Side-chain changes in a minibinder against a Spartinivicinus DUF882 protein

The site on this DUF882 domain-containing protein from Spartinivicinus mixes nonpolar patches with charged side chains and long loops. A binder had to cover the greasy surfaces without stranding the polar groups between them, here using two helices and their loops, 64 residues in all. All structures and binding outcomes below came from computation, not experiment.

Target sequence: MEQKLSRRQFLMCSAATLTTAALSGYSQASIFKDFAQPAYKSIVLNNTHTGEKASVTFWEKGQVVKGAMSEINRVLRDHRSGETCNMDPELMDLLFWLQYQLDLPAKTPFNVISGYRSPKTNAMLRRQGRNVAKNSFHMKGRAIDIAVPGRNLKDVRGAALSLKGGGVGYYPGSGFVHLDTGPTRIW

Starting binder: QPNFYMQLNPSEQFAYRNFKAAMFEKLFPDADGGDYDEEVLEKFDEVIAEIFEKILAEHRAQQQ

This is the structural model for those sequences.
């Protein structure tokens, strides 16, 4: 079961295979729904390791706000190495819709257990037997491990799954839910 | 280079996420949370974006 996206799955991902799958079994017309059109998108992040907070509007009037992303990148940096990464704005958009899906009170923070992981930190955690992926989306700035004050992790997981934004991992023993912008998958 | 996803409006973002999820499920029905080959994932993202752009263009044309 592990590594089902190996060379065999790569061949199945060819453009011809994907085009055939899309045309044979999926109705494109049904995927467009009316949504609220927010004028701006804001999130609040609390880094549980450093105590640093960001309360920012990262998108407005159709554009990503560079200054807000810089603040996000700082707060989500690898707290072990101090290194920053250009965090994926799509990941921030998923967090925005997650707070909408959970109907969170205004300015409720996401408690961040992990954001960017440098390759050095990721390799160190793997050597310590932490069951950490070799090619983690955390190393690409595309993953975040979070908890939400006032919401149990099961509800956070359910809301994250409903967004279909990427991978969702459930870690109740460690107290967080993992979200990424990779292929939709559950663990 | 501009972020394709962030240029979409909320309806288009919803459509993109659901399309990508549906295609991944069809092509990799046995997938779990394990490690994935980075080349396969990058190719999947590229092809999904290419196909969705065609779907999006048709949708936008219908809105006029």
């Amino acid at each position: 079961m592990e590594q089902k996206l190996s060379r065999r799955q790569f061949l199945m991902c060819s453009a011809a295979t994907l085009t055939t799958a899309a045309l044979s079994g999926y109705s494109q017309a049904s995927i467009f729904k009316d949504f609220a059109q927010p004028a701006y998108k804001s999130i609040v992040l609390n880094n549980t390791h450093t105590g640093e907070k960001a309360s920012v509007t990262f998108w407005e009037k159709g554009q990503v706000v560079k200054g807000a992303m810089s603040e996000i990148n700082r707060v989500l940096r690898d707290h072990r190495s101090g290194e920053t990464c250009n965090m994926d704005p799509e990941l921030m958009d998923l967090l925005f819709w997650l707070q909408y899906q959970l109907d969170l009170p205004a300015k409720t923070p996401f408690n961040v257990i992990s954001g960017y992981r440098s390759p050095k930190t990721n390799a160190m955690l793997r050597r310590q037997g932490r069951n950490v992926a070799k090619n983690s989306f955390h190393m690409k700035g595309r993953a975040i491990d979070i908890a939400v004050p006032g919401r149990n992790l099961k509800d956070v997981r359910g809301a994250a799954l409903s967004l279909k934004g990427g991978g969702v991992g459930y870690y109740p023993g460690s107290g967080f839910v993992h979200l990424d912008t990779g292929p939709t998958r559950i663990w | 280079q501009p972020n394709f996803y962030m240029q979409l409006n909320p309806s288009e973002q919803f459509a993109y996420r659901n399309f990508k999820a549906a295609m991944f499920e069809k092509l990799f029905p046995d997938a779990d949370g394990g490690d994935y080959d980075e080349e396969v994932l990058e190719k999947f993202d590229e092809v999904i974006a290419e196909i969705f752009e065609k779907i999006l263009a048709e949708h936008r044309a219908q809105q006029q």

Every change was made in the binder, and each design was compared with the parent sequence, the best found up to that point.

Design 1. Lys26→Gln + Asp32→Gln ranked level with the parent sequence and was not kept. In the first helix, Lys26 had no steady partner, and glutamine only grazed target Ala21. Loop position 32 brushed target Arg185 before and after. Both positions probably lay too far toward the edge for these charges to matter.

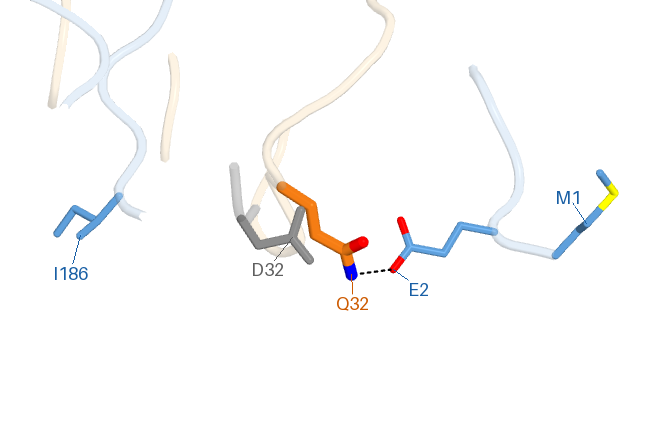
Asp32→Gln near target Met1, Glu2 and Ile186, with the old side chain gray, the new one orange and target residues blue. Dashes in these pictures mark polar contacts in a single prediction; the discussion ignores those that don't recur across predictions.

Design 2. Tyr5→Lys + Asp30→Trp was predicted to be severely damaging, and no reliable pose emerged. In the N-terminal loop, Tyr5 had lain against target Glu90 and Asp93, hydrogen-bonding to the latter, while Asp30 had no regular contact. Lysine matched those acids in charge but lacked a flat ring. That loss, or the bulky tryptophan, may have been responsible.

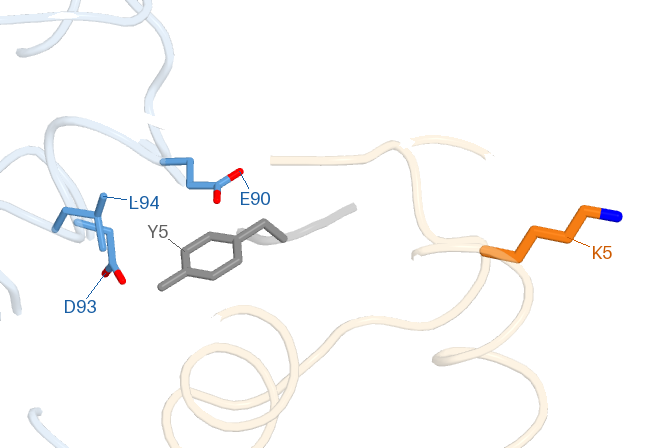
Tyr5→Lys laid onto the parent's pose, beside target Glu90, Asp93 and Leu94.

Design 3. With Lys20→Glu + Asp45→Glu, predicted affinity fell steeply and the binder could not be placed with confidence. Lys20, in the first helix, had donated a hydrogen bond to the backbone of target Thr181, despite the like charge of target Arg142 nearby. Glutamate could not serve as that donor. In the second helix, lengthening Asp45 may also have disturbed its salt bridge with Arg142.

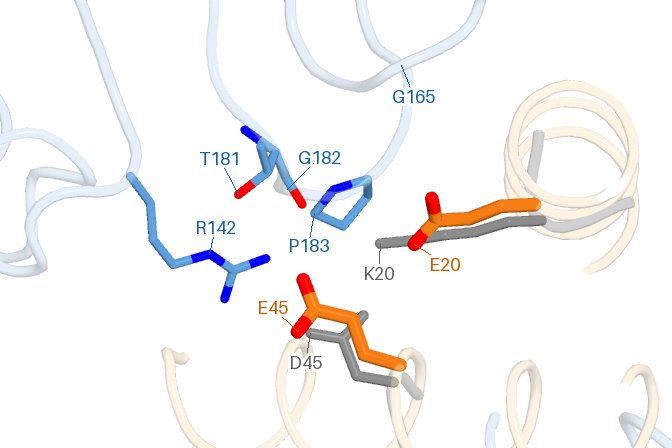
Lys20→Glu + Asp45→Glu laid onto the parent's pose, near target Arg142, Gly165 and Thr181.

Design 4. Glu12→Trp + Val40→Met ranked far worse, again without a trustworthy pose. Glu12 in the first helix had only skimmed target Phe32, and Val40 in the second had no consistent partner. Both replacements were larger, but the contacts did not explain the result.

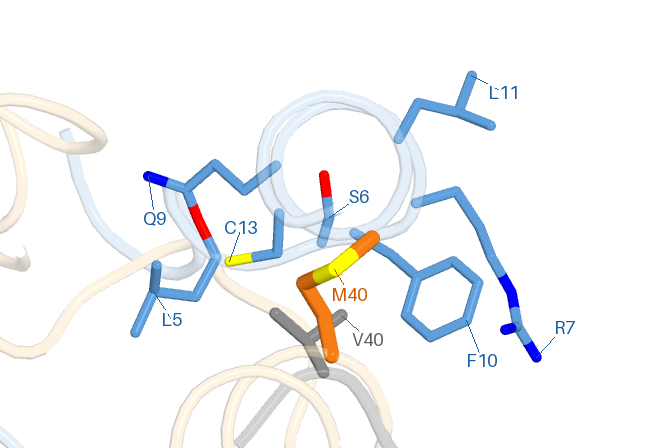
Val40→Met laid onto the parent's pose, near target Arg7, Phe10 and Leu11.

Design 5. Ala15→Met + Asp32→Asn was a poorer predicted binder. Ala15, in the first helix, had nestled against target Ile31 and Phe32, whereas methionine met target Tyr26 and Phe32. The pose shifted, and binder Phe52 and Ile55 lost their hold on Phe32. Since position 32 remained peripheral and had tolerated glutamine, crowding by methionine seemed the likelier cause.

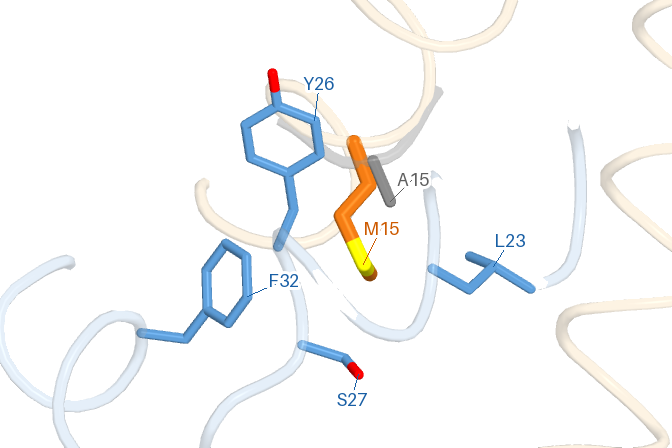
Ala15→Met with the old binder laid onto the new pose, near target Leu23, Tyr26 and Phe32.

Design 6. Pro10→Val + Gly34→Pro ranked better and became the parent sequence. Near the start of the first helix, valine kept proline's contacts with target Phe35, Gln37 and Trp97, added target Pro38, and formed a backbone hydrogen bond to Gln37. Unlike proline, valine has a backbone NH to offer. In the connecting loop, Gly34 had scarcely reached target Arg185; Pro34 bonded to it through the backbone and rested on target Trp187, perhaps also stiffening the loop. Either change could have supplied the gain.

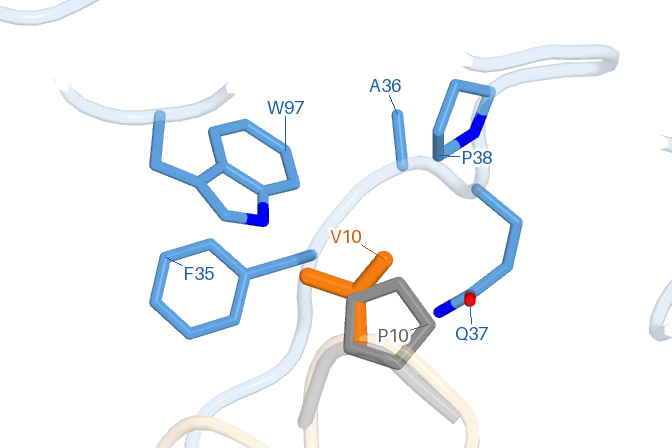
Pro10→Val among target Phe35, Gln37, Pro38 and Trp97.

Design 7. Asn18→Glu + Phe24→Trp was expected to hurt badly. In the first helix, Glu18 turned a glancing contact with target Lys164 into a salt bridge, but binder Ala21 lost its packing there. Phe24 had covered target Pro183, Thr184 and Arg185, while tryptophan met only Pro183. The new ion pair apparently did not offset the costs of this combination.

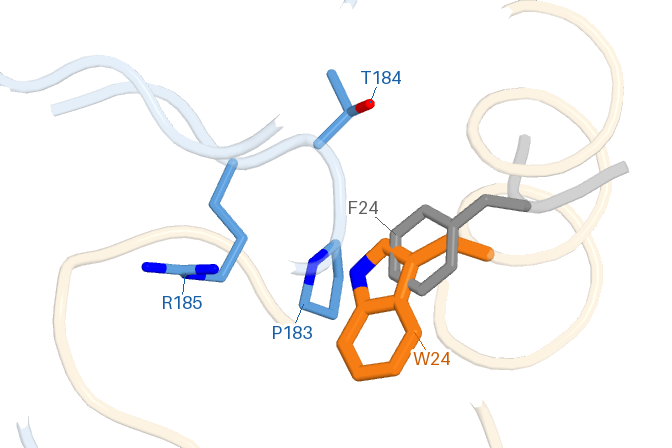
Phe24→Trp beside target Pro183, Thr184 and Arg185.

Design 8. Phe19→Ala + Asp45→Leu was predicted to be tolerated, with no gain, so the parent sequence stayed. Alanine gave up the first helix's ring contact with target Tyr26. Leu45 traded the salt bridge to target Arg142 for nonpolar contact with target Phe137, Gly182 and Pro183. The pose moved, and gains and losses may have cancelled.

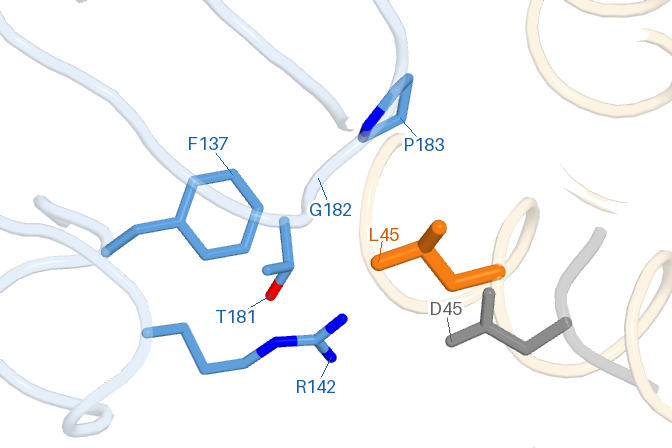
Asp45→Leu near target Phe137, Arg142, Gly182 and Pro183.

Design 9. Predicted affinity fell with Phe28→Lys + Tyr36→Met, both in the connecting loop. Phe28 had leaned on target Leu5 and Phe10. Tyr36 had spanned target Asn135, Ser136, Phe137 and Lys140, hydrogen-bonding to the Asn135 backbone. Neither replacement found a lasting partner, and the pose shifted. Lysine plausibly suited the greasy patch poorly, and methionine lacked tyrosine's polar tip.

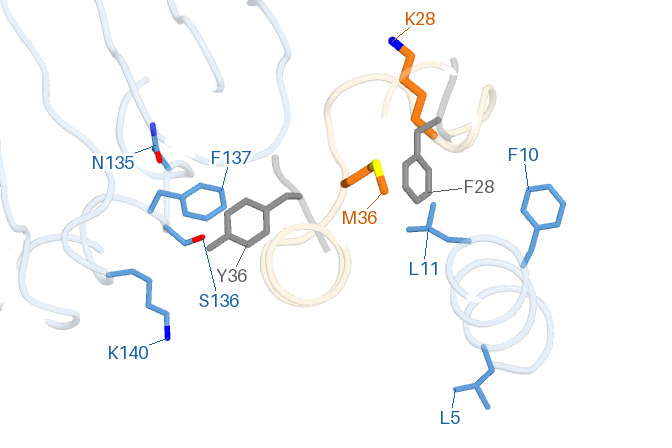
Phe28→Lys + Tyr36→Met near target Leu5, Phe10, Asn135 and Phe137.

Design 10. Glu12→Pro + Glu38→Tyr ranked much worse and gave no dependable pose. Tyrosine could not replace the salt bridge from Glu38, in the second helix, to target Lys140. Glu12 had hardly touched the target, but proline could have distorted the first helix. Both replacements of Glu12 had now accompanied large losses, though neither was tested alone.

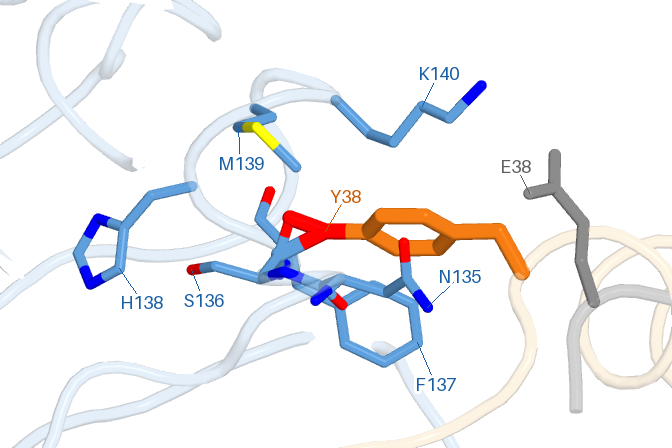
Glu38→Tyr near target Asn135, Phe137 and Lys140.

Design 11. Asp35→Gly + Leu41→Ile was a far poorer predicted binder. Glycine lost the loop's contact with target Ala133, while Ile41, in the second helix, still met target Phe137 and Pro183 as leucine had. The binder shifted, and Val10 lost its backbone bond to target Gln37. A looser loop or isoleucine's branching close to the backbone may have unsettled the fit.

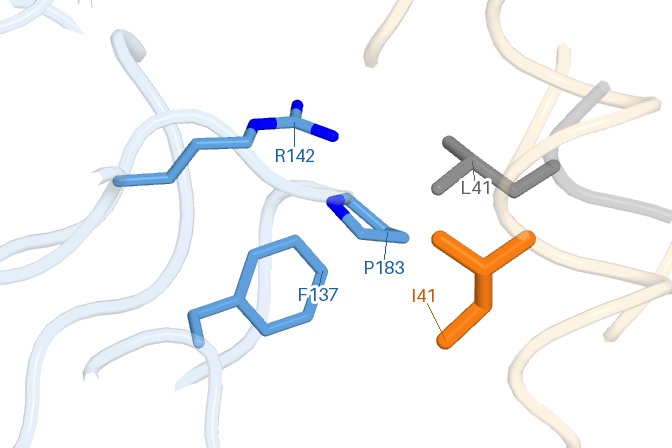
Leu41→Ile beside target Phe137, Arg142 and Pro183.

Design 12. Gln7→Lys + Phe19→Ala lowered predicted affinity sharply. Loop position 7 had no steady contact in either form. Ala19 again left target Tyr26, merely brushing target Leu23, and in the shifted pose binder Val10 came away from target Pro38 and Trp97. Ala19 had been tolerated in design 8, so either the lysine was costly or Leu45 had masked the loss of the ring.

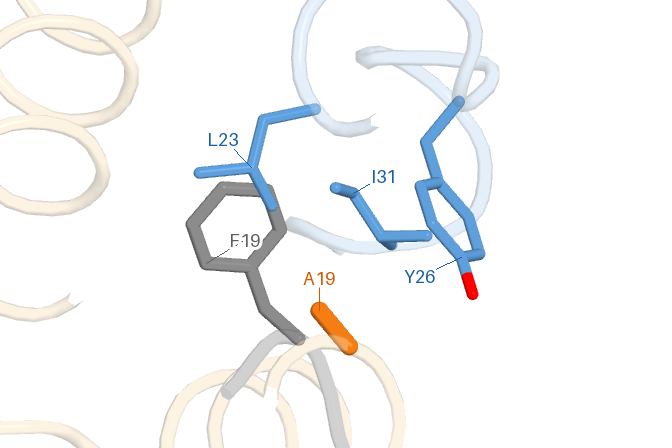
Phe19→Ala near target Leu23, Tyr26 and Ile31.

Design 13. Phe24→Trp + Tyr36→Glu was predicted to be advantageous and became the parent sequence. Trp24 lay on target Pro183 and Arg185, giving up phenylalanine's contact with Thr184. Glu36 shed tyrosine's packing but made a backbone hydrogen bond to target Asn135 and a salt bridge to target Arg7, which binder Glu39 relinquished. Binder Lys20 gained hydrogen bonds to the backbone of target Gly165 and Gly182. Set against designs 7 and 9, this suggested that position 36 benefited from a polar partner and that Trp24 depended on context, though neither change was isolated.

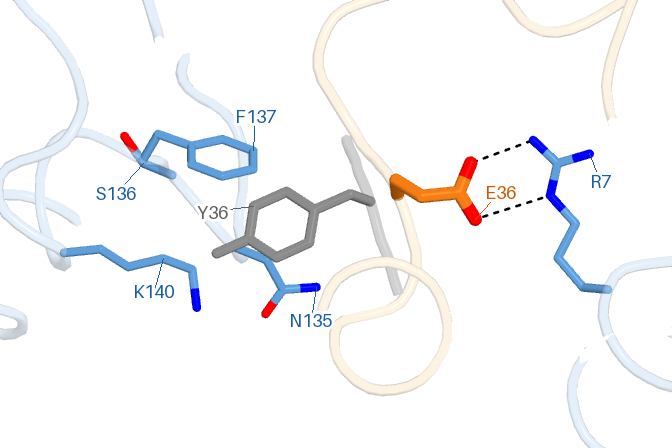
Tyr36→Glu near target Arg7, Asn135, Phe137 and Lys140.

Design 14. Asp45→Leu + His59→Tyr ranked worse. Leu45 again exchanged the salt bridge to target Arg142 for packing around target Phe137 and Pro183. Late in the second helix, Tyr59 kept histidine's contact with target Phe32 and added a hydrogen bond to its backbone. Binder Tyr5, Val10 and Gln13 each lost a hydrogen bond, which may have outweighed the local gains.

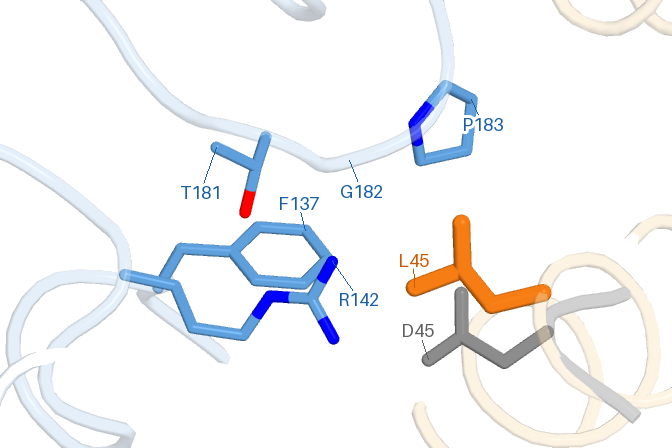
Asp45→Leu near target Phe137, Arg142 and Pro183.

Design 15. Met23→Leu + His59→Tyr was expected to hurt. Met23, in the first helix, had packed against target Ala22, which the shorter leucine barely reached. Tyr59 again bonded to the backbone of target Phe32, but binder Leu27 lost target Leu5 and binder Ile51 lost target Leu23. Thinner nonpolar packing was a plausible cause.

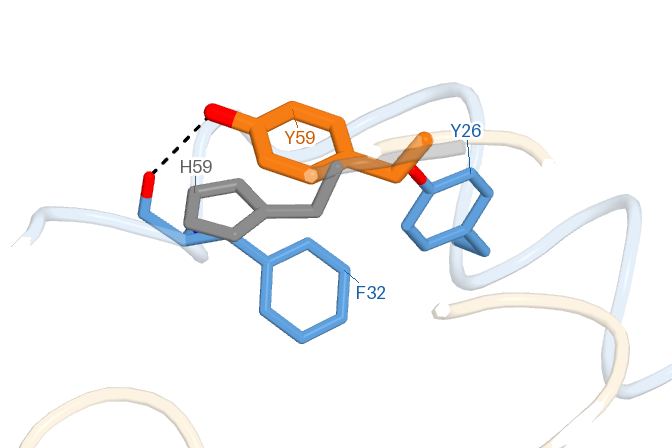
His59→Tyr beside target Tyr26 and Phe32.

Design 16. Phe14→Tyr + Leu41→Met gave a poorer predicted binder. Phe14, in the first helix, had rested on target Lys33 and Phe35, whereas tyrosine made no stable contact, perhaps because its hydroxyl fitted badly. Met41 retained leucine's partners, target Phe137 and Pro183, although that did not clear it of a share in the loss.

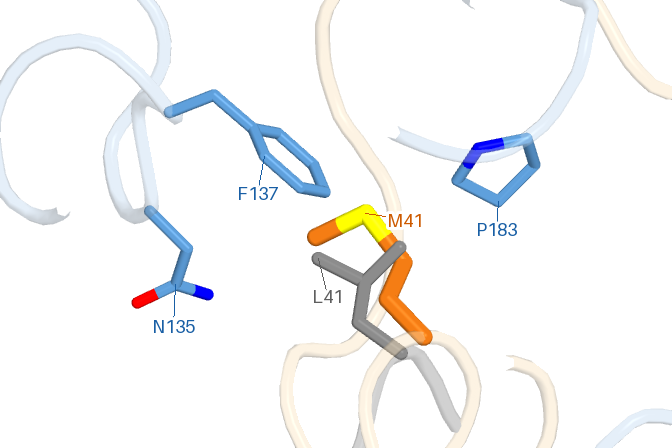
Leu41→Met near target Asn135, Phe137 and Pro183.

Design 17. Predicted affinity dropped with Asn18→Glu + His59→Tyr. Glu18 again replaced a faint contact with a salt bridge to target Lys164, and Tyr59 simply lay on target Phe32 as histidine had. Binder Leu27 lost its backbone pairing with target Leu5, and binder Ile51 left target Leu23. Both changes had appeared only in lower-ranked designs, so the cost could not be assigned to one.

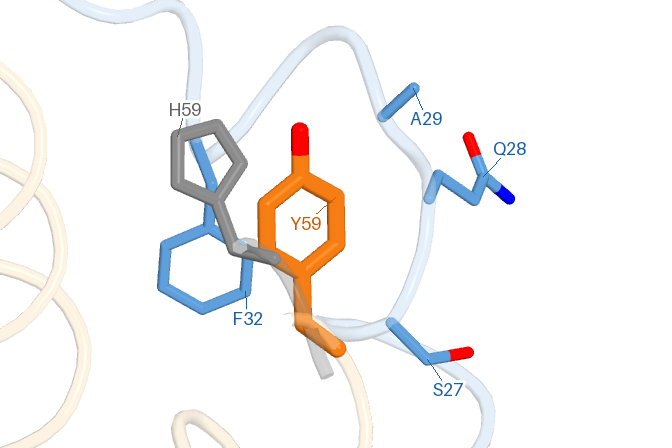
His59→Tyr near target Ser27, Gln28, Ala29 and Phe32.

Design 13 was the best overall, carrying Pro10→Val + Phe24→Trp + Gly34→Pro + Tyr36→Glu. It ranked far above the starting binder, and its interface was predicted with confidence.

Final binder: QPNFYMQLNVSEQFAYRNFKAAMWEKLFPDADGPDEDEEVLEKFDEVIAEIFEKILAEHRAQQQ

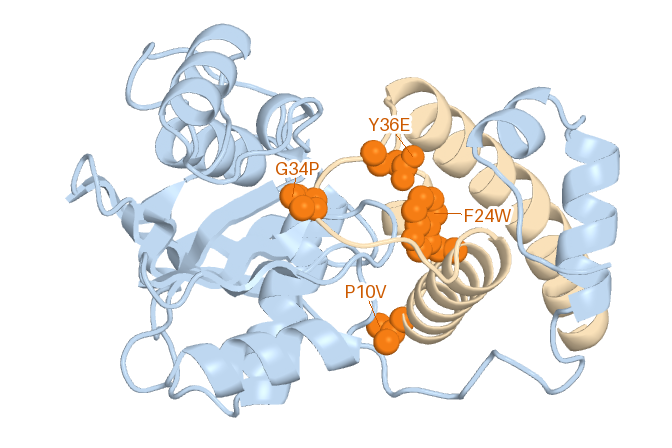
The final complex, with the target pale blue, the binder pale orange and the side chains that differ from the start as orange spheres.

For this target, the predictions favored nonpolar side chains of closely matched size. Binder Val10 and Phe14 covered the region around target Phe35, while a small Ala15, with Phe52, Ile55 and His59, surrounded target Phe32. Binder Trp24 and Leu41 lay on target Pro183, Phe28 on target Phe10, and Pro34 on target Trp187.

The favored polar contacts ran from binder Tyr5 to target Asp93 and from binder Lys20 to target Glu90 and nearby backbone carbonyls. Binder acids at 35, 36, 38 and 45 paired with target Arg126, Arg7, Lys140 and Arg142 respectively, although leucine at 45 was tolerated in one setting.

With the caution that every change was tested in a pair, the predictions argued against enlarging Ala15, removing the rings at 5 or 28, reversing the charge at 20, dropping the acids at 35 or 38, and replacing Glu12, Phe14 or Leu41. They also disfavored designs with Glu18 or Tyr59, whose added bonds came with contacts lost elsewhere.